# Designing a minibinder for a U2A'/phosphoprotein 32 family protein

A loop tryptophan, with a broad ring for packing and an NH for hydrogen bonding, marks the site considered here. The target is a U2A'/phosphoprotein 32 family A C-terminal domain-containing protein from Pyramimonadaceae.

Target sequence: MVTLSEEVVLSKTKANSLDRIRNLNLWGSDLSDVSVIARMANVEVLSLSVNRVKSLAHFEKCSKLSELYLRKNEVGCLSQVHHLKGLKNLRVLWLCDNPCAEEEDYRLRVIRQLPQLTKLDHANIGDEERDAAKNAKPIPTSQSDADPSPASSPAPVPAKETAPSPPANAGKSGTSNNVLYAVMALIAELDEEALSIVKTEIEQRIDSLK

Starting binder, 65 residues with two helices: SRELRRARRRRRRALRAEFRRLDRAQAAAYESASSSSETKDALDQLRQQLINLRFSLEAWFDENQ

Backbone model:
């Protein structure tokens, strides 16, 4: 059992108070108790994938939350989604690879419950899907956290791997290879005009640092 | 100057468009990796780095508007 403390949050974000934090990244941190997040009134993005979170109740007070990433956690039943109903700014939710995501009609039932969403898991929500969700069974409000025994056997690893390899370049001690890799991936998506703009800005910033 | 502020606004819009394109590419890669948990974890980690970069760039533009 790992509890997220205020001290860890403030240290990781270099903030002097919880209400100044707009983005919190705690990917893969073995967390089970994230109750401190209820005190983060101004948080907009919470990245909590690959943890052991079971309850969505603590997000209820995060009224500015727009993106919530909870892939591969321990959320046991869809009734937990009711805690997100009042989050009027919530646009992106990832809840796949949780026990609740194995329930019947998971995607359409979440779309019905949270009409403010524009993206659920990896896929945007289209108009046809929203219309279909109107006929999905509503999520019950009184369902317990206990889940009927889902099959949780992992599939064998496929032989073909197409994920990009991070570059083996060691940057400055303050910049991780993942950040440099992400910048290089973004540059690859720019057209010639945008690349020219970025080049000029880089030259100006280098000059300003001298 | 007004020209420098206009140039910064144009760049901010262009970068936002490129983040949207990268988000679509990431979604397609995630769909292709549907059976590999290790690949999904790697894509999730990359997505988190892109989110952090987006926030850093937006903060820079807010300070230099």
């Amino acid at each position: 059992m790992v509890t997220l403390s205020e001290e860890v949050v403030l240290s990781k974000t270099k903030a002097n108070s919880l209400d100044r934090i707009r983005n919190l990244n705690l990917w893969g941190s073995d967390l089970s108790d994230v109750s401190v997040i209820a005190r983060m009134a101004n948080v907009e993005v919470l990245s909590l994938s690959v943890n052991r979170v079971k309850s969505l109740a603590h997000f209820e007070k995060c009224s500015k939350l727009s993106e919530l990433y909870l892939r591969k956690n321990e959320v046991g039943c869809l009734s937990q989604v009711h805690h997100l109903k009042g989050l009027k700014n919530l646009r992106v939710l990832w809840l796949c690879d949780n026990p609740c995501a194995e329930e019947e009609d998971y995607r359409l039932r979440v779309i019905r419950q949270l009409p403010q969403l524009t993206k659920l898991d990896h896929a945007n929500i289209g108009d046809e899907e929203r219309d279909a969700a109107k006929n999905a069974k509503p999520i019950p409000t009184s369902q317990s956290d206990a889940d009927p025994s889902p099959a949780s056997s992992p599939a064998p690893v496929p032989a073909k791997e197409t994920a990009p390899s991070p570059p083996a370049n060691a940057g400055k001690s303050g910049t991780s290879n993942n950040v440099l890799y992400a910048v290089m991936a973004l540059i690859a998506e720019l057209d010639e005009e945008a690349l020219s703009i970025v080049k000029t800005e880089i030259e100006q910033r280098i000059d300003s640092l001298k | 100057s007004r020209e420098l502020r206009r140039a910064r606004r144009r760049r901010r819009r262009a970068l936002r468009a490129e983040f949207r394109r990268l988000d679509r590419a990431q979604a397609a890669a995630y769909e292709s990796a549907s059976s590999s948990s290790e690949t999904k974890d790697a894509l999730d980690q990359l997505r988190q780095q892109l989110i952090n970069l987006r926030f850093s760039l937006e903060a820079w533009f807010d300070e230099n508007q």

All structures and binding effects below are computed, and none is measured. Each trial modifies the current lead, the best design so far.

## Trial 1

Problem. Binder Glu18 rests against target Leu190, and binder Phe55 against target Arg22, Asn23 and Val45. Would swapping in E18N/F55R be an upgrade?

Solution. No, a large predicted downgrade. Asn18 only grazes target Glu189. Arg55 gains a salt bridge to target Glu44, but the binder shifts and loses hydrogen bonds elsewhere. The new charge pair apparently cannot compensate, though either substitution could be responsible.

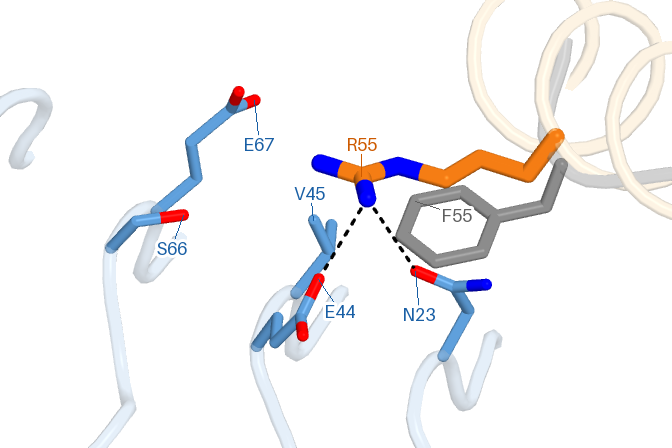
F55R near target Asn23, Glu44 and Val45, with the old side chain gray, the new orange and target residues blue. Dashes in these pictures mark polar contacts in a single prediction; only those that persist from model to model count as bonds in the text.

## Trial 2

Problem. Binder Leu22 meets target Leu186 and Glu189, while binder Arg47 lies against target Tyr69 and Trp94. Estimate whether L22G/R47E improves, impairs or maintains binding.

Solution. It is predicted to impair binding severely, and no reliable pose emerges. Glycine may destabilize helix 1, or the charge reversal may disrupt the site.

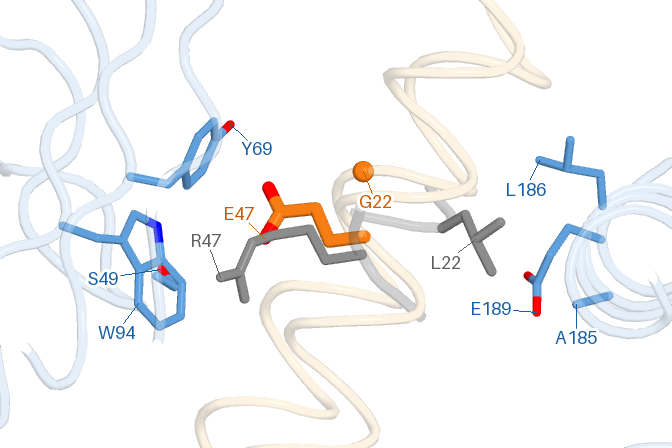
L22G/R47E with target Tyr69, Trp94, Leu186 and Glu189.

## Trial 3

Problem. Ser36, in the binder's loop, makes no lasting target contact. What happens to affinity with S36I?

Solution. Predicted affinity falls sharply, and the binder's placement becomes uncertain. Contacts do not explain this; perhaps branched isoleucine fits the turn poorly.

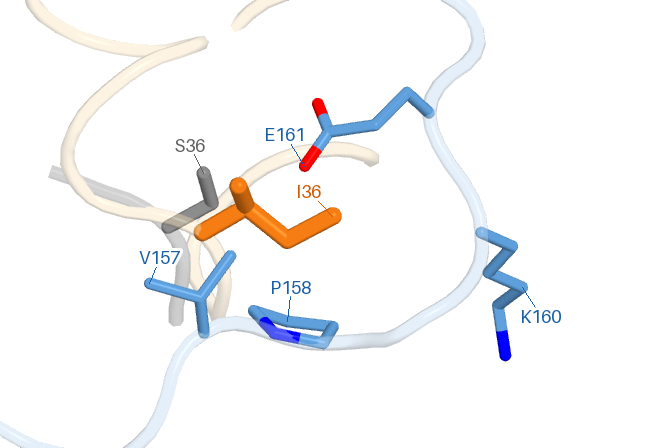
S36I with target Val157, Pro158, Lys160 and Glu161.

## Trial 4

Problem. Binder Glu18 touches target Leu190. Asp44, on binder helix 2, touches target Trp27 and forms a salt bridge with Arg71. Does E18S/D44R affect binding?

Solution. It seems to: modelled binding weakens greatly, with no dependable pose. Repulsion between Arg44 and target Arg71 is plausible, although E18S may contribute.

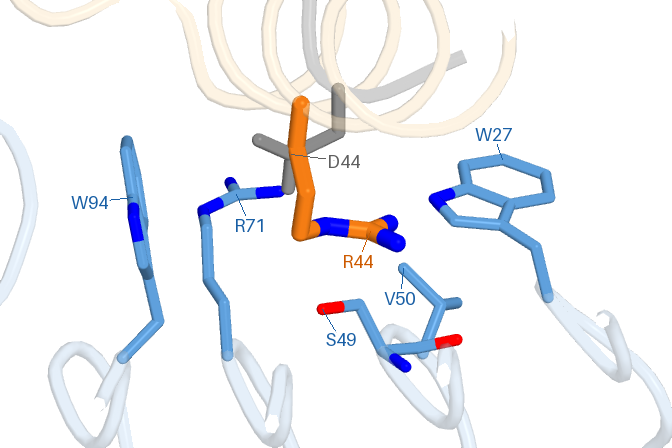
D44R with target Trp27, Arg71 and Trp94.

## Trial 5

Problem. Binder Leu53 brushes target Leu186, and binder Phe55 covers target Arg22, Asn23 and Val45. With L53I/F55D, is binding tightened or loosened?

Solution. Loosened, the prediction suggests. Ile53 has no stable contact. Asp55 hydrogen-bonds to target Asn23 but leaves Arg22 and Val45. Lost nonpolar packing is a likely cost, though the substitutions are not separated.

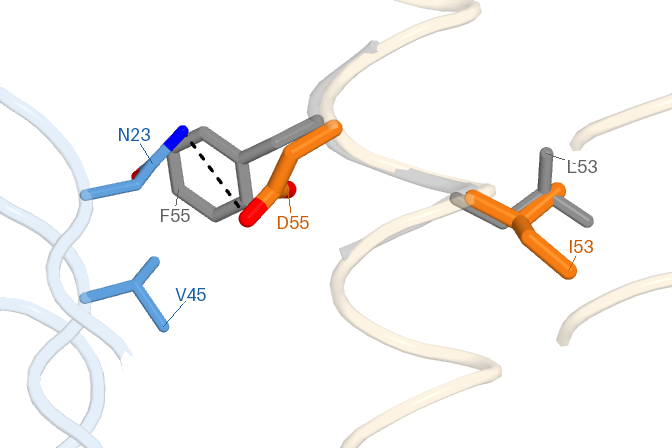
L53I/F55D with target Asn23 and Val45.

## Trial 6

Problem. Binder Asp44 pairs with target Arg71, and binder Phe55 sits on the target's Val45 patch. How does D44N/F55Y bind compared with the current lead?

Solution. It is predicted to bind far more weakly, without a settled pose. Neutral asparagine cannot keep the salt bridge, and tyrosine's hydroxyl may fit poorly; either could matter.

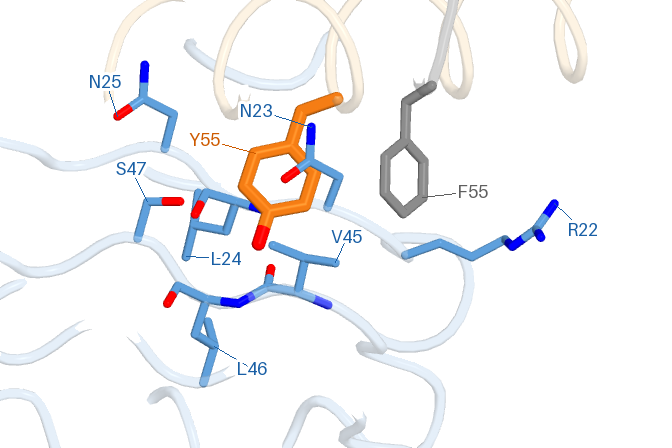
F55Y with target Arg22, Asn23 and Val45.

## Trial 7

Problem. Binder Arg11 touches target Ile197 and pairs with Glu201, while binder Asn52 hydrogen-bonds to target Asn23. Would R11M/N52D be an upgrade?

Solution. Yes, a predicted upgrade, and it becomes the current lead. In a shifted pose, Met11 meets target Ala194, and Asp52 hydrogen-bonds to both Asn23 and Asn25 on a target strand. A carboxylate should suit these amide donors, though Met11 may share the credit.

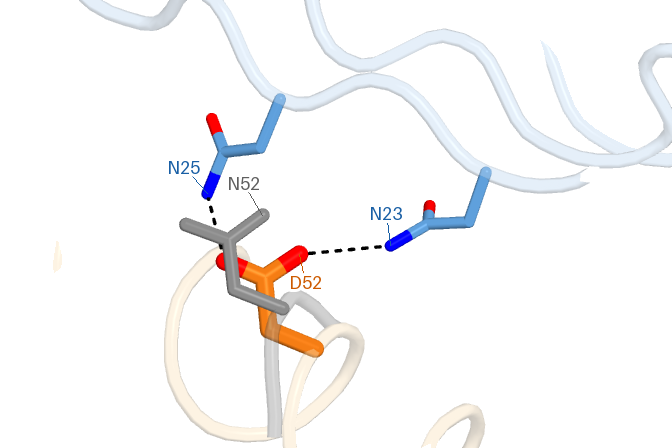
N52D with target Asn23 and Asn25.

## Trial 8

Problem. Binder Glu18 now touches target Leu186, near the like-charged Glu189. Binder Asp44 hydrogen-bonds to target Trp27 and pairs with Arg71. Estimate the effect of E18R/D44E.

Solution. It is expected to roughly maintain binding, so it is not kept. Arg18 pairs with target Glu189, and Glu44 reaches target Ser49 while retaining Arg71. However, binder Asp23 loses target Lys119 and binder Tyr30 loses target Arg71, so gains and losses may cancel.

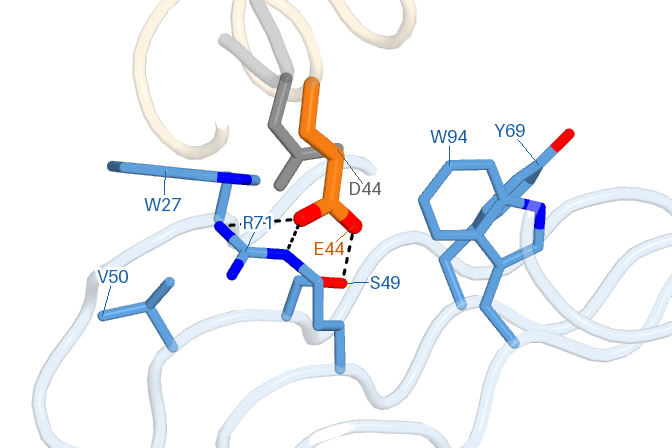
D44E with target Trp27, Ser49, Arg71 and Trp94.

## Trial 9

Problem. Binder Asp44 and Gln45 both contact target Trp27, with Asp44 also bridging to target Arg71. What happens to affinity with D44Q/Q45E?

Solution. Computed affinity falls steeply, leaving no trustworthy pose. A negative charge moved one position along the helix points elsewhere, and probably cannot replace the original.

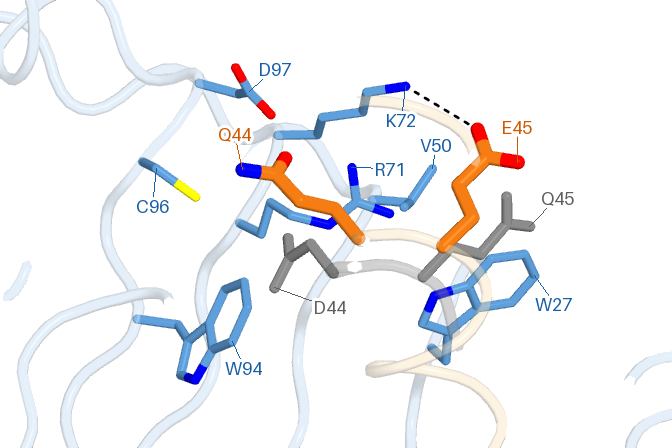
D44Q/Q45E with target Trp27, Arg71 and Lys72.

## Trial 10

Problem. Binder Tyr30 hydrogen-bonds to target Arg71 and leans on Trp94 and His122. Binder Gln49 skims target Asn25 and Thr175. Does Y30L/Q49R tighten or loosen binding?

Solution. Seemingly neither, by prediction, and the current lead stays. Leu30 retains only target Trp94, Arg49 remains peripheral, and binder Ala27 settles against target His122. The tyrosine's hydrogen bond appears dispensable.

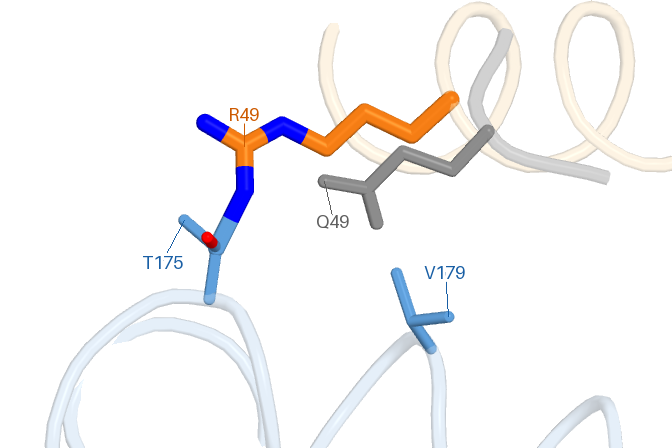
Q49R with target Thr175 and Val179.

## Trial 11

Problem. Binder Leu22 now just grazes target Leu186. Gln48, on binder helix 2, contacts target Trp27 and Tyr69 and hydrogen-bonds to Ser47. How does L22V/Q48F compare with the current lead?

Solution. It is predicted to bind far more tightly, and both substitutions carry forward. Val22 has no lasting contact, whereas Phe48 spreads across target Trp27, Ser47, Ser49, Tyr69 and Trp94. A ring among these aromatics probably outweighs the lost hydrogen bond, though Q48F is not tested alone.

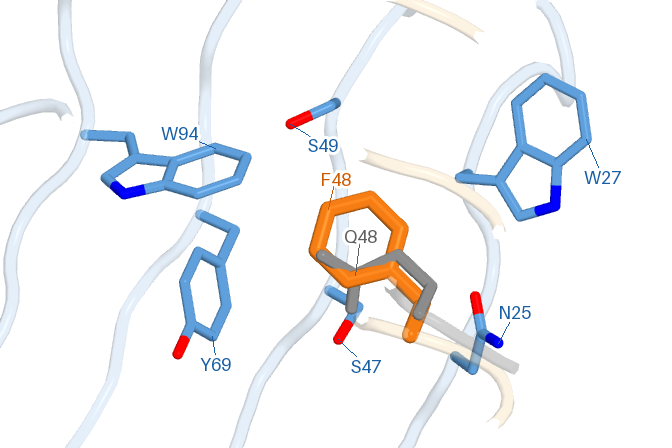
Q48F with target Trp27, Ser47, Tyr69 and Trp94.

## Trial 12

Problem. Binder Asp44 now pairs with target Arg71, touches Trp94 and hydrogen-bonds to His122. Would D44E alone be an upgrade?

Solution. Yes, a computed upgrade, giving a new current lead. Glu44 keeps the salt bridge and hydrogen-bonds to target Trp27 and Ser49. Its extra methylene probably adds reach while preserving charge. The even result in trial 8 may reflect E18R or the different background.

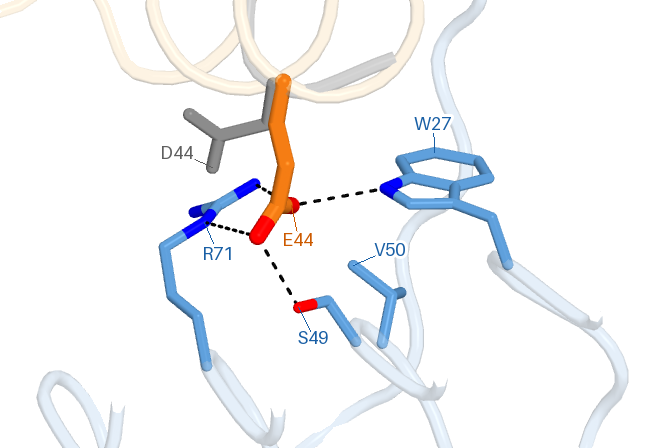
D44E with target Trp27, Ser49 and Arg71.

## Trial 13

Problem. Binder Tyr30 rests on target Trp94 and His122, and binder Asp52 bonds to target Asn23 and Asn25. Estimate the effect of Y30N/D52S.

Solution. It is expected to impair binding. Asn30 hydrogen-bonds to target His122 but leaves Trp94, and Ser52 holds only target Asn23. Losing the ring contact, which leucine preserved, or the second asparagine could explain it.

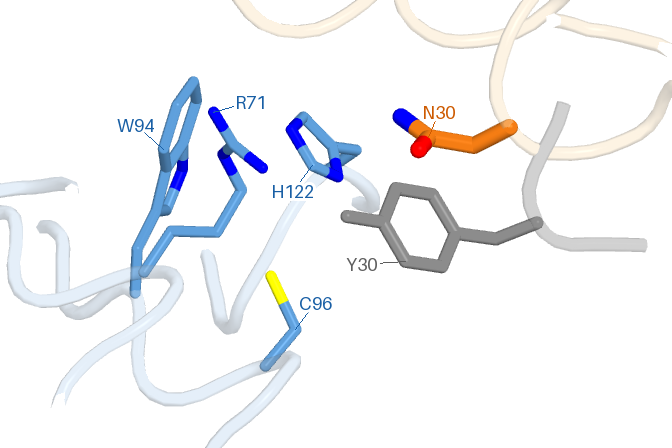
Y30N with target Trp94 and His122.

## Trial 14

Problem. Ala27, on binder helix 1, lightly touches target His122. What happens to affinity with A27S?

Solution. Predicted affinity falls sharply. Ser27 gains a hydrogen bond to target Lys119, but the pose moves and binder Gln26 leaves target Trp94. Burying a hydroxyl may be costly, though the contacts hardly explain so large a drop.

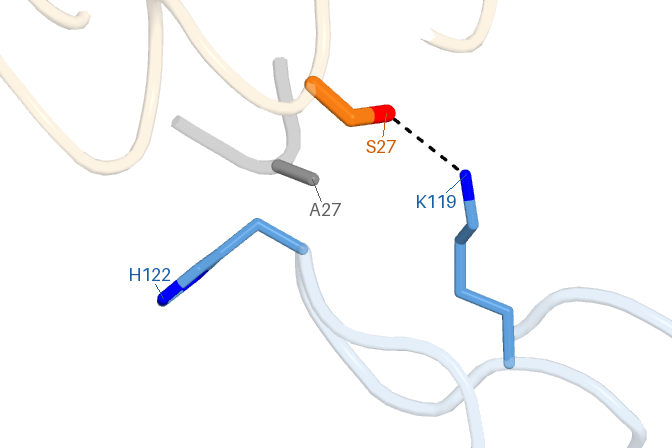
A27S with target Lys119 and His122.

## Trial 15

Problem. On binder helix 2, Ala42 has no regular target partner and Leu57 brushes target Leu186. Does A42M/L57I affect binding?

Solution. It seems to: modelled binding weakens greatly. Neither position gains contacts, but the binder shifts, engaging target Glu193, Ile197 and Glu201 while its Asp23 loses target Lys119 and its Gln26 loses target Trp94. The cause may be indirect, perhaps altered helix packing.

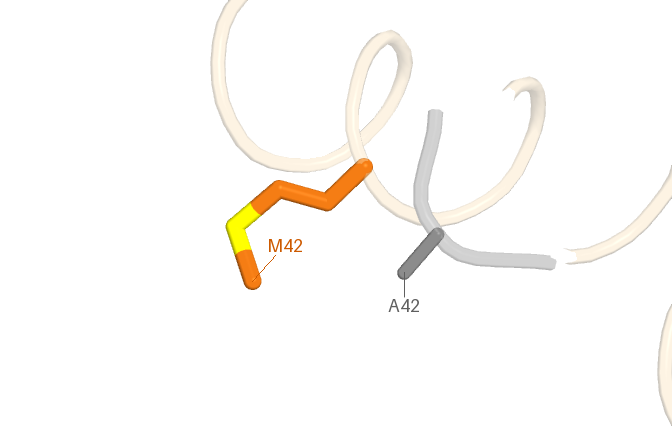
A42M, with no target residue close enough to show.

## What the target wants

The best design comes from trial 12 and carries R11M/L22V/D44E/Q48F/N52D. It has a confidently modelled interface and is predicted to bind far better than the start.

Final sequence: SRELRRARRRMRRALRAEFRRVDRAQAAAYESASSSSETKDALEQLRFQLIDLRFSLEAWFDENQ

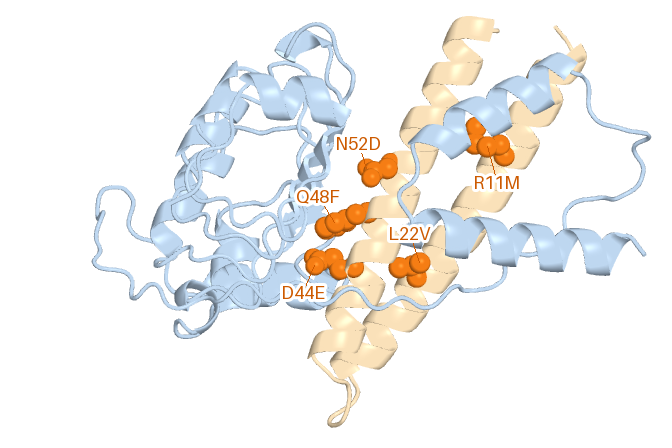
The final complex, with the target pale blue, the binder pale orange and changed side chains as orange spheres.

The predictions favor an interface carried by binder helix 2. They favor phenylalanine at 48 against target Trp27 and Tyr69, an acid at 44 (glutamate in this background) facing target Arg71, aspartate at 52 for target Asn23 and Asn25, and phenylalanine at 55 over target Val45. Of these, only position 44 is tested alone.

In support, binder Asp41 pairs with target Arg71 and Lys72, binder Asp23 pairs with target Lys119, and a bulky residue at binder position 30 covers target Trp94.

The predictions disfavor variants that remove the negative charge at binder position 44, replace Phe55, or combine Gly22 with Glu47. Peripheral positions also deserve caution: S36I, A27S and A42M/L57I all bring large predicted losses at residues that scarcely meet the target.